The target was a low molecular weight protein arginine phosphatase from Bacillota.

Target sequence: MEEVLNILFVCTGNTCRSVMAQGLFEKMWNEFPEKKIDIKAYSAGVGAVEGINASEEALEILRNEGIDLSHHRSSKVTKELVEKAHYIFTMTRIHKDILLSLYPEAREKIRLFPEYAGMNGREISDPYGRGLENYRLIAGEIKEALKEIMARLNIVGNKDKMLE

Starting minibinder sequence: QRDDAEEYYRRLAPIFARFIREARDHDLDPRQFERFTELIRLFENDDDISPDEARRRFRRFFRRVLAQR

Modelled complex:
Amino acid sequence: MEEVLNILFVCTGNTCRSVMAQGLFEKMWNEFPEKKIDIKAYSAGVGAVEGINASEEALEILRNEGIDLSHHRSSKVTKELVEKAHYIFTMTRIHKDILLSLYPEAREKIRLFPEYAGMNGREISDPYGRGLENYRLIAGEIKEALKEIMARLNIVGNKDKMLE
Amino acid sequence: QRDDAEEYYRRLAPIFARFIREARDHDLDPRQFERFTELIRLFENDDDISPDEARRRFRRFFRRVLAQR
Repeated sequence: MEEVLNILFVCTGNTCRSVMAQGLFEKMWNEFPEKKIDIKAYSAGVGAVEGINASEEALEILRNEGIDLSHHRSSKVTKELVEKAHYIFTMTRIHKDILLSLYPEAREKIRLFPEYAGMNGREISDPYGRGLENYRLIAGEIKEALKEIMARLNIVGNKDKMLE
Repeated sequence: QRDDAEEYYRRLAPIFARFIREARDHDLDPRQFERFTELIRLFENDDDISPDEARRRFRRFFRRVLAQR
């Protein structure tokens, strides 16, 4: 089976949370044992403009994890990205509701990231302007959610691409 | 408990979607876009702002953008 599962992480500006989620996912998925599918991760922002660098704090957190995303440039959420994605993971409920309003036809793909990871009642809070320690805490929350999501996607993606 | 929060965001989402589309149409320079993003973050981080206040702040932002053309 040579199918690729496309996942899209979404925050506001695509410079902080969704960038950290994408980078951490790519590293952790590369190291994940017994993969049954290929997964490709993307990120975008509901209020993003094209071509803005990731925040310095996000880049530093990622560098401490051995991840170099200095080449990252922000992308806006587009119809093309939404159609390509099999799952769209939003950092907060307001991001989810914005996407549902913009792309109502994609409602079944749009998931609150912590909720899909089984972390009910949680959101991935905005670290912008709150200092490096806050970015570190948020990155830790993202990693917790990613561990659960990777295991789930490896099972669900292997079975559900054709079934549902 | 969470029903009030869900109703609040349900009322805000169409407002945000409208103004996000409008921002995409306006060729904002980097500072204008940073201000727009900060305005969205304000509502993300403050659940006390009413839908009417949100609408007013977005309209004020875009009036300023248009006046600078």

All structures and outcomes described here were computed, and none has been tested by experiment.

The first round introduced A17I, I40F and R41Q into the binder, and the calculation disfavored the combination. In the starting design, Ala17 on helix 1 lay against the target's Leu102. On helix 2, Ile40 touched the target's Thr12, while Arg41 formed a salt bridge with its Asp126 and rested on its Tyr128. The mutations enlarged two side chains and removed a charge, but the variant could not be placed reliably on the target, so the cause remained open.

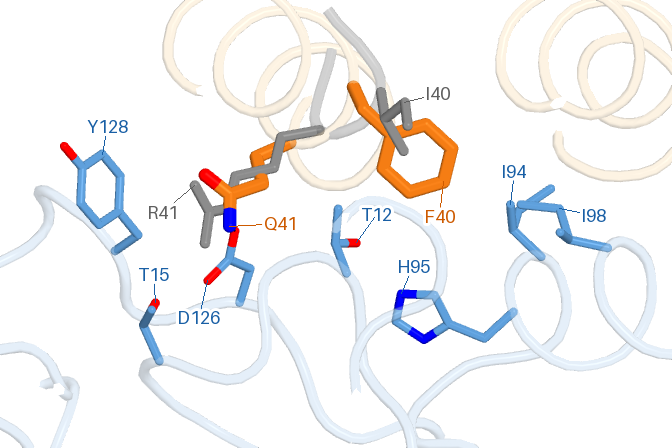
Binder mutations R41Q and I40F near the target's Thr12, Asp126 and Tyr128, with old side chains in gray, new ones in orange and target residues in blue. Each close-up shows one of several predicted models, with close polar atoms joined by dashes; the discussion ignores those that don't recur across predictions.

The second round paired E38H with R41Q and lowered the predicted affinity. Binder Glu38, on helix 2, had made no lasting contact with the target. Glutamine at position 41 is shorter than arginine and neutral, so it could not have kept the salt bridge to the target's Asp126. That loss was a plausible cause, although no dependable model of the complex emerged.

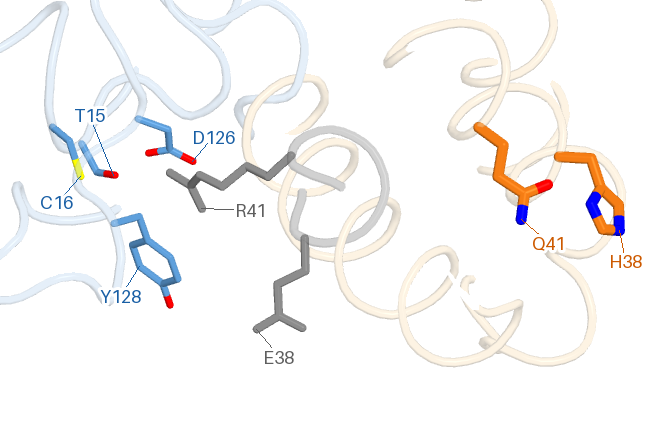
R41Q and E38H, overlaid on the earlier design's pose, with the target's Thr15, Asp126 and Tyr128.

Next came A13M, I20V and F33T, which together were predicted to destabilize the complex. On the binder's first helix, Ala13 had sat against the target's Asp97, and Ile20 against its Val46 and Ile98. Phe33, on helix 2, had only grazed the target loop from Gly47 to Val49. The variant's position was too uncertain to show whether added bulk at one site or lost bulk at the others mattered more.

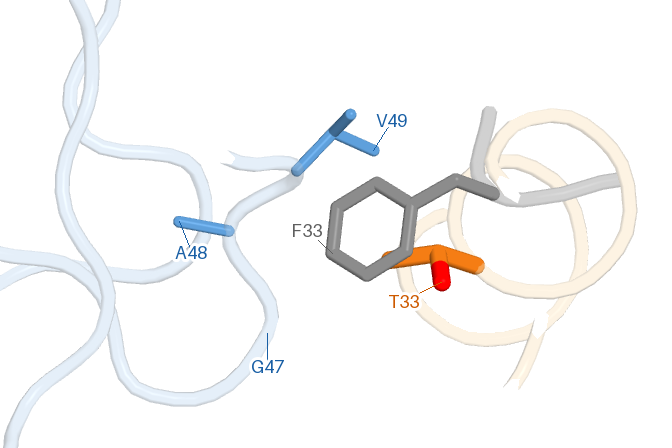
F33T beside the target's Gly47, Ala48 and Val49.

With A17I and F62I in the fourth round, the modelled interface deteriorated, leaving no clear binding mode. Binder Phe62, on helix 3, had no regular partner on the target, so any effect there was probably on the binder's own fold. Isoleucine at position 17 put a branched side chain where a methyl group had met the target's Leu102, and may have crowded it.

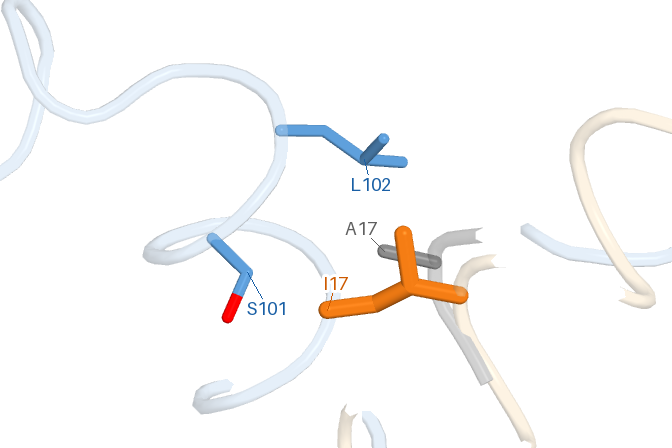
A17I beside the target's Ser101 and Leu102.

The fifth round combined P14K, F16Y and F33P, and predicted affinity was lower. Binder Pro14 had brushed the target's Ser101, while Phe16 had lain on the hydrophobic pair Ile94 and Ile98. Tyrosine brought a hydroxyl group to that nonpolar contact, and proline at position 33 risked distorting helix 2. Either could have hurt, but no trustworthy arrangement was found in which to judge them.

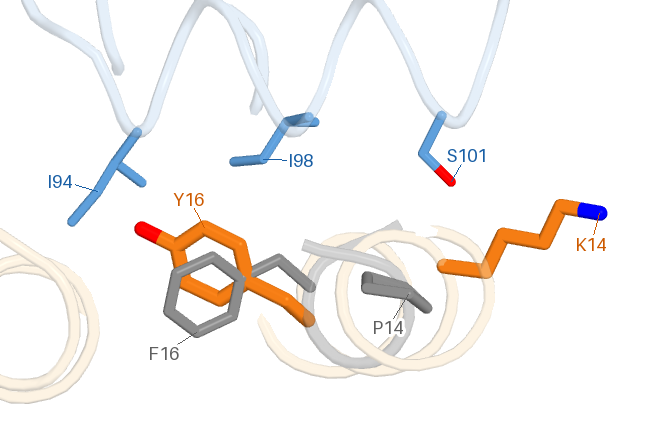
F16Y and P14K with the target's Ile94, Ile98 and Ser101.

F16W and E34G, in the sixth round, were disfavored by the calculation. The larger tryptophan may not have fitted where binder Phe16 met the target's Ile94 and Ile98. Binder Glu34 had no persistent contact, but glycine tends to weaken a helix. The variant did not dock convincingly, and the two effects could not be separated.

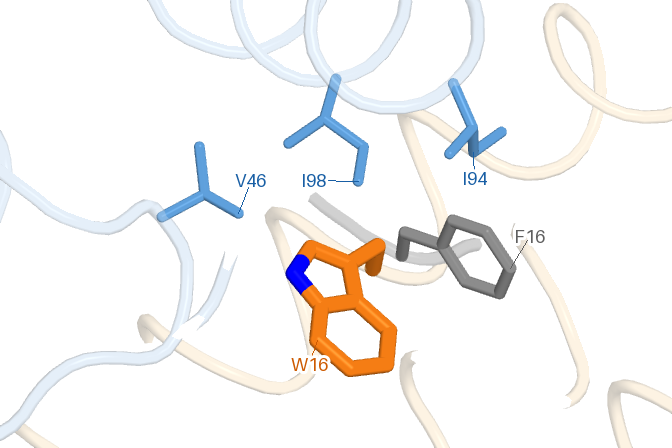
F16W, overlaid on the earlier design's pose, with the target's Val46, Ile94 and Ile98.

The seventh round made the mutations E6Q and E34D, and the complex was predicted to be less stable. Neither binder glutamate, on helix 1 or helix 2, had engaged the target consistently, so the contacts did not explain the result. Even these conservative changes left the binder without a well-defined position, which suggested that the starting interface was easily upset.

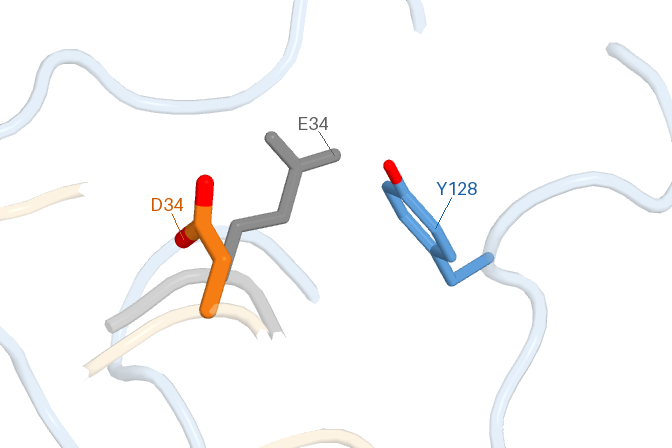
E34D with the target's Tyr128.

In the eighth round, R21H and R41E lowered the predicted affinity. Binder Arg21 had reached from helix 1 to the target's Leu102, a contact that the shorter histidine might miss. Glutamate at position 41 reversed the charge facing the target's Asp126, presumably turning attraction into repulsion. The new contacts could not be modelled with any certainty.

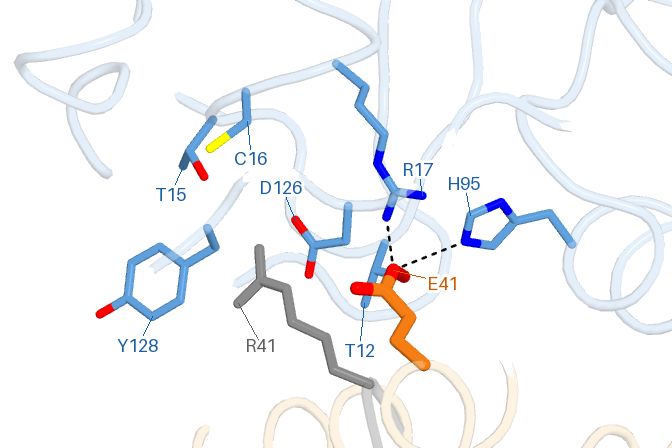
R41E with target residues including Thr12, Arg17, Asp126 and Tyr128.

The modelled interface also deteriorated in the ninth round, with E6D, I20R and E44Y. Binder Glu44, on helix 2, had hydrogen-bonded to the target's Thr12 and formed a salt bridge with its Arg17, despite lying near the like charge of Asp126. Tyrosine could not supply that bridge. Arginine at position 20 meanwhile brought a charge to the target's nonpolar Val46 and Ile98, and position 6 had no stable contact to lose. No credible docking remained to tell these effects apart.

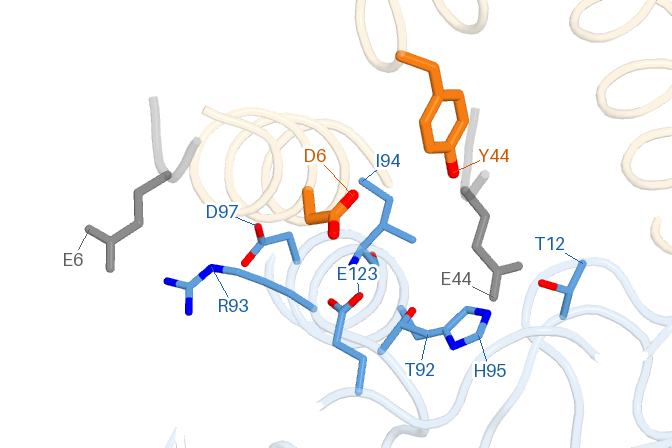
E44Y and E6D, overlaid on the earlier design's pose, with target residues including Thr12, Arg93 and His95.

The tenth round applied A13M and I20V, this time without F33T, and was disfavored by the calculation. Methionine may have been too long for the space next to the target's Asp97, or valine too short to cover its Val46 and Ile98. The binder's placement was again unresolved. None of the mutations up to this point was kept, and the starting design remained the best design so far.

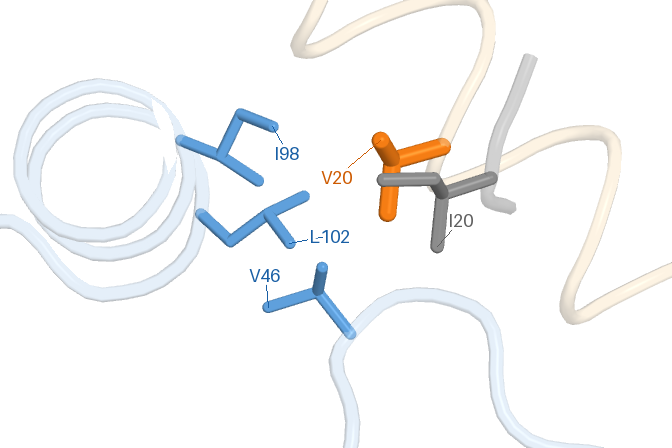
I20V with the target's Val46, Ile98 and Leu102.

Y9A and P30K came in the eleventh round, and predicted affinity was much higher. Alanine at position 9 of helix 1 still touched the target's Arg93 and Ile94, as the far larger tyrosine had. On helix 2, Lys30 lay against the target's Ile52, where proline had made no steady contact. Elsewhere, binder Ala13 reached the target's Ile98, and Glu44 gained a hydrogen bond to its His95. Removing the ring may have let helix 1 settle more snugly, and replacing proline may have helped helix 2, but neither mutation was tested alone. Both were carried forward in what became the best design so far.

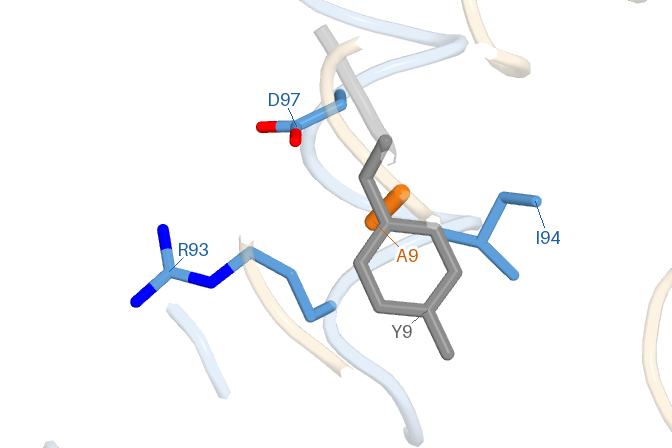
Y9A with the target's Arg93, Ile94 and Asp97.

The twelfth round tested D48E alone and left the predicted affinity essentially unchanged. This binder loop position held no contact with the target as either aspartate or glutamate, and the charge was conserved. The mutation was not kept.

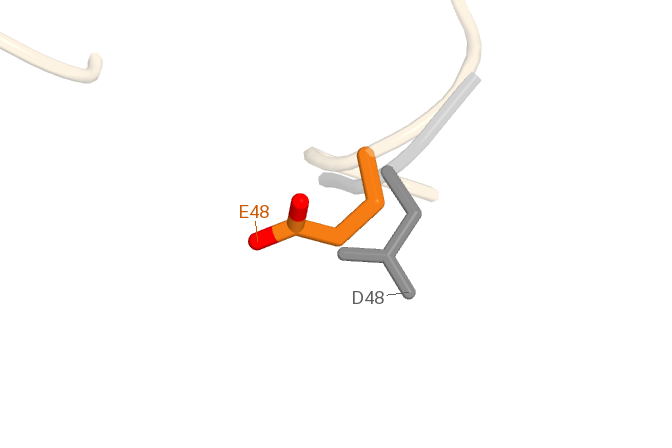
D48E, with no target residue close enough to be drawn.

R2E and R41Q, in the thirteenth round, were predicted to destabilize the complex severely. Near the beginning of helix 1, Glu2 kept the old arginine's contact with the target's Gly121 and added a salt bridge to its Arg93. In the best design so far, binder Arg41 lay against the target's Thr12 and Tyr128, whereas glutamine touched only Thr12. Losing the contact with the aromatic ring was the likelier cause, and both mutations were set aside.

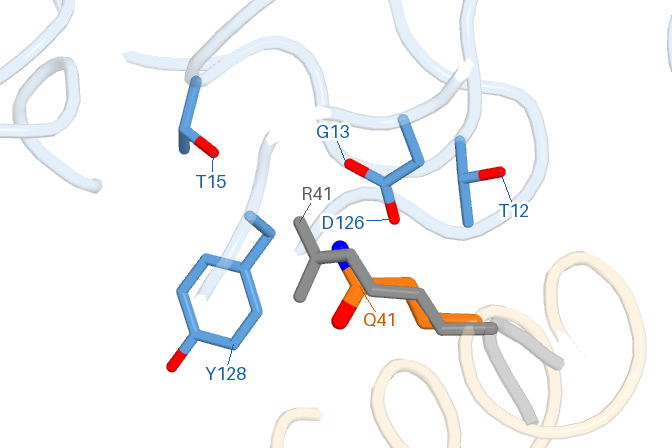
R41Q with target residues including Thr12, Asp126 and Tyr128.

The fourteenth round brought together A17I, R21Q and E38H, which the calculation strongly disfavored. Binder Ala17 and Arg21, one helical turn apart, had both rested on the target's Leu102, while Glu38 had no fixed partner. Changing both neighbors of that leucine may have spoiled the fit of helix 1, although the variant gave no reliable structure to inspect.

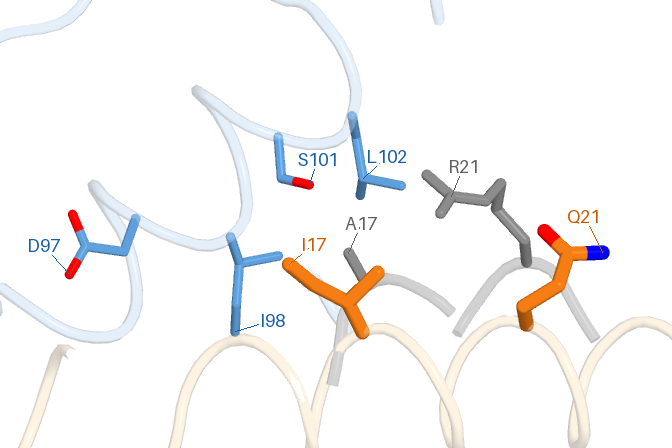
A17I and R21Q with the target's Asp97, Ile98, Ser101 and Leu102.

With R2E, A5R and E38H in the fifteenth round, the modelled interface improved. Binder Glu2 again bridged to the target's Arg93 while staying against Gly121. Arg5 formed a salt bridge with the target's Glu123, where alanine had made no regular contact, and His38 stayed as uninvolved as the glutamate before it. Matching opposite charges along the beginning of helix 1 was a reasonable explanation, though no single mutation could take the credit. All three entered the best design so far, and the result added to the suspicion that R41Q had caused the loss in round thirteen.

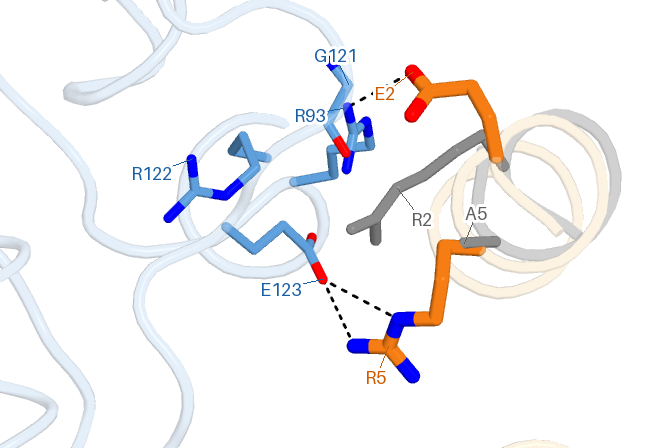
R2E and A5R with the target's Arg93, Gly121, Arg122 and Glu123.

The sixteenth round introduced A17I by itself, and predicted affinity fell sharply. Where binder Ala17 had fitted against the target's Leu102, isoleucine alone was enough to leave the complex without a defined arrangement. The helices probably approached too closely here to admit a branched side chain, an inference consistent with every earlier variant carrying this mutation. Alanine was retained.

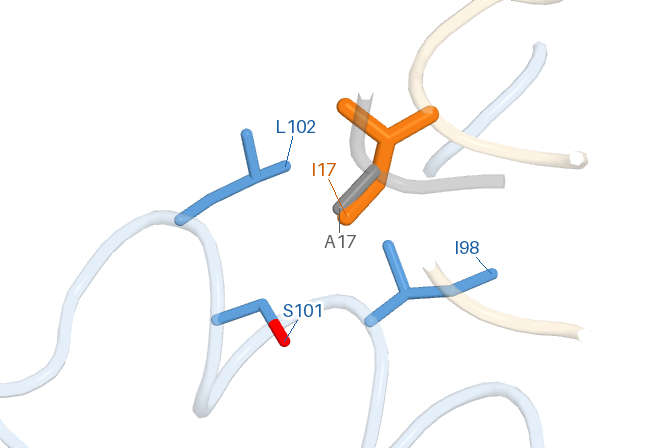
A17I with the target's Ile98, Ser101 and Leu102.

Y8K, the only mutation of the seventeenth round, was predicted to stabilize the complex. Binder Tyr8, on helix 1, had merely skimmed the target's Ile94, and lysine made no sustained contact at all. The gains appeared nearby, as binder Arg5 hydrogen-bonded to the backbone of the target's Gly121 and Leu12 came to rest on its Ile94. The benefit therefore seemed indirect, perhaps because removing a little-used ring let its neighbors fit better. Lys8 joined the best design so far.

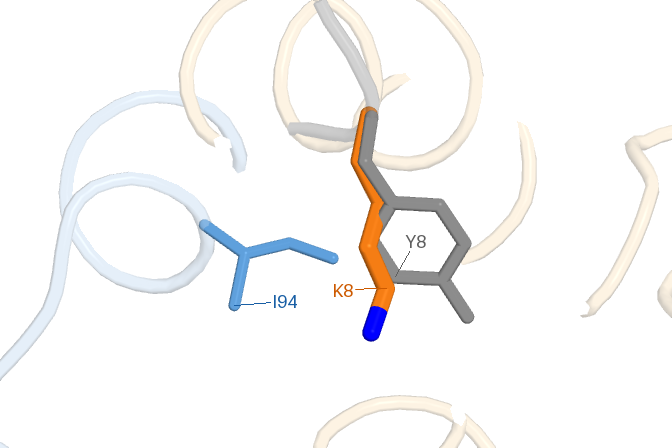
Y8K beside the target's Ile94.

In the eighteenth round, I40F with R41Q was disfavored by the calculation. Binder Phe40 kept isoleucine's contact with the target's Thr12 and extended to Val46, Gly47 and Ile98, while Ile20 gained a contact with Leu102. Gln41, however, touched only Thr12, giving up arginine's contact with the target's Tyr128 and its hydrogen bond to Thr15. The added hydrophobic packing apparently did not repay those losses, although phenylalanine was never assessed alone. Neither mutation was kept.

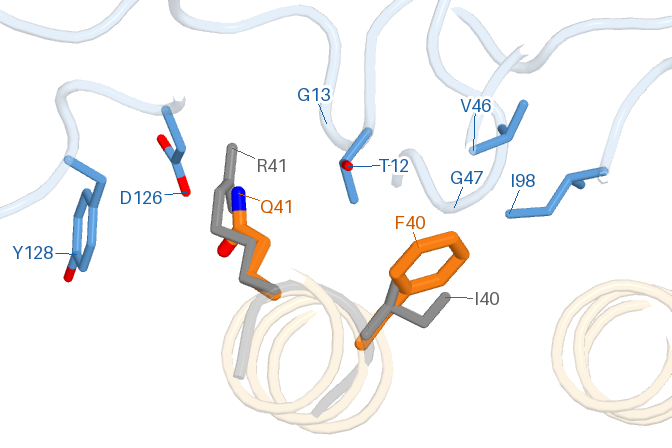
R41Q and I40F with target residues including Thr12, Val46, Gly47, Ile98 and Tyr128.

The nineteenth round tested L12I, and the modelled interface deteriorated. Binder Leu12 had lain against the target's Ile94, a contact that isoleucine did not maintain. The two side chains are equal in size, but isoleucine branches closer to the backbone and probably could not present its bulk in the same place. Leucine stayed.

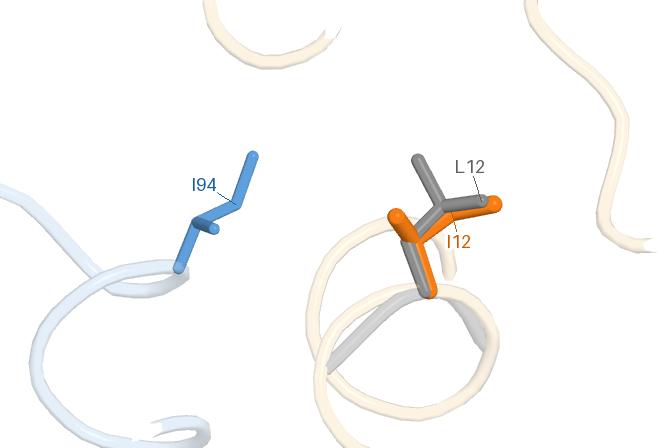
L12I beside the target's Ile94.

The best design overall was thus the one from round seventeen, carrying R2E, A5R, Y8K, Y9A, P30K and E38H. Its interface was modelled with confidence, and the calculation strongly favored it over the start.

Final minibinder sequence: QEDDREEKARRLAPIFARFIREARDHDLDKRQFERFTHLIRLFENDDDISPDEARRRFRRFFRRVLAQR

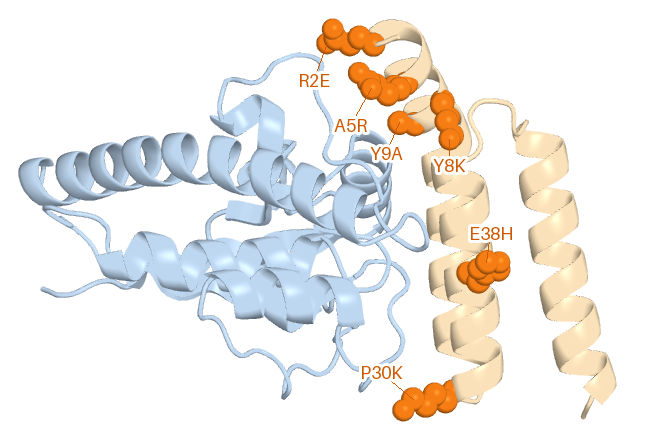
The whole final complex, with the target in pale blue, the binder in pale orange and the side chains that differ from the start as orange spheres.

The predictions favored a binder whose first helix fitted closely along the target's Ile94, Ile98 and Leu102. Alanines at binder positions 9, 13 and 17 alternated with the larger hydrophobic Leu12, Phe16 and Ile20, the last of which touched the target's Val46. The evidence was most direct for alanine over isoleucine at 17, leucine over isoleucine at 12 and lysine over tyrosine at 8. Polar residues secured both ends of this helix. At one end, binder Glu2 and Glu6 paired with the target's Arg93, and Arg5 with its Glu123. At the other, binder Arg21 and Arg24 hydrogen-bonded to the backbone of the target's Ser101 and Val77, respectively, with Arg24 also reaching Tyr103.

On the second helix, the favored design laid Lys30, Phe33, Glu34 and Thr37 along the target loop from Gly47 to Ile52, and Ile40 against the target's Thr12. It kept a long, positive arginine at 41 for the target's Thr15 and Tyr128, an acidic glutamate at 44 for its Thr12, Arg17 and His95, and a hydrogen-bonding asparagine at 45 for its Asp126. The predictions argued most clearly against branched bulk at position 17. They also went against every variant that replaced Phe16, Ile20, Arg21, Arg41 or Glu44, although those mutations always came with others.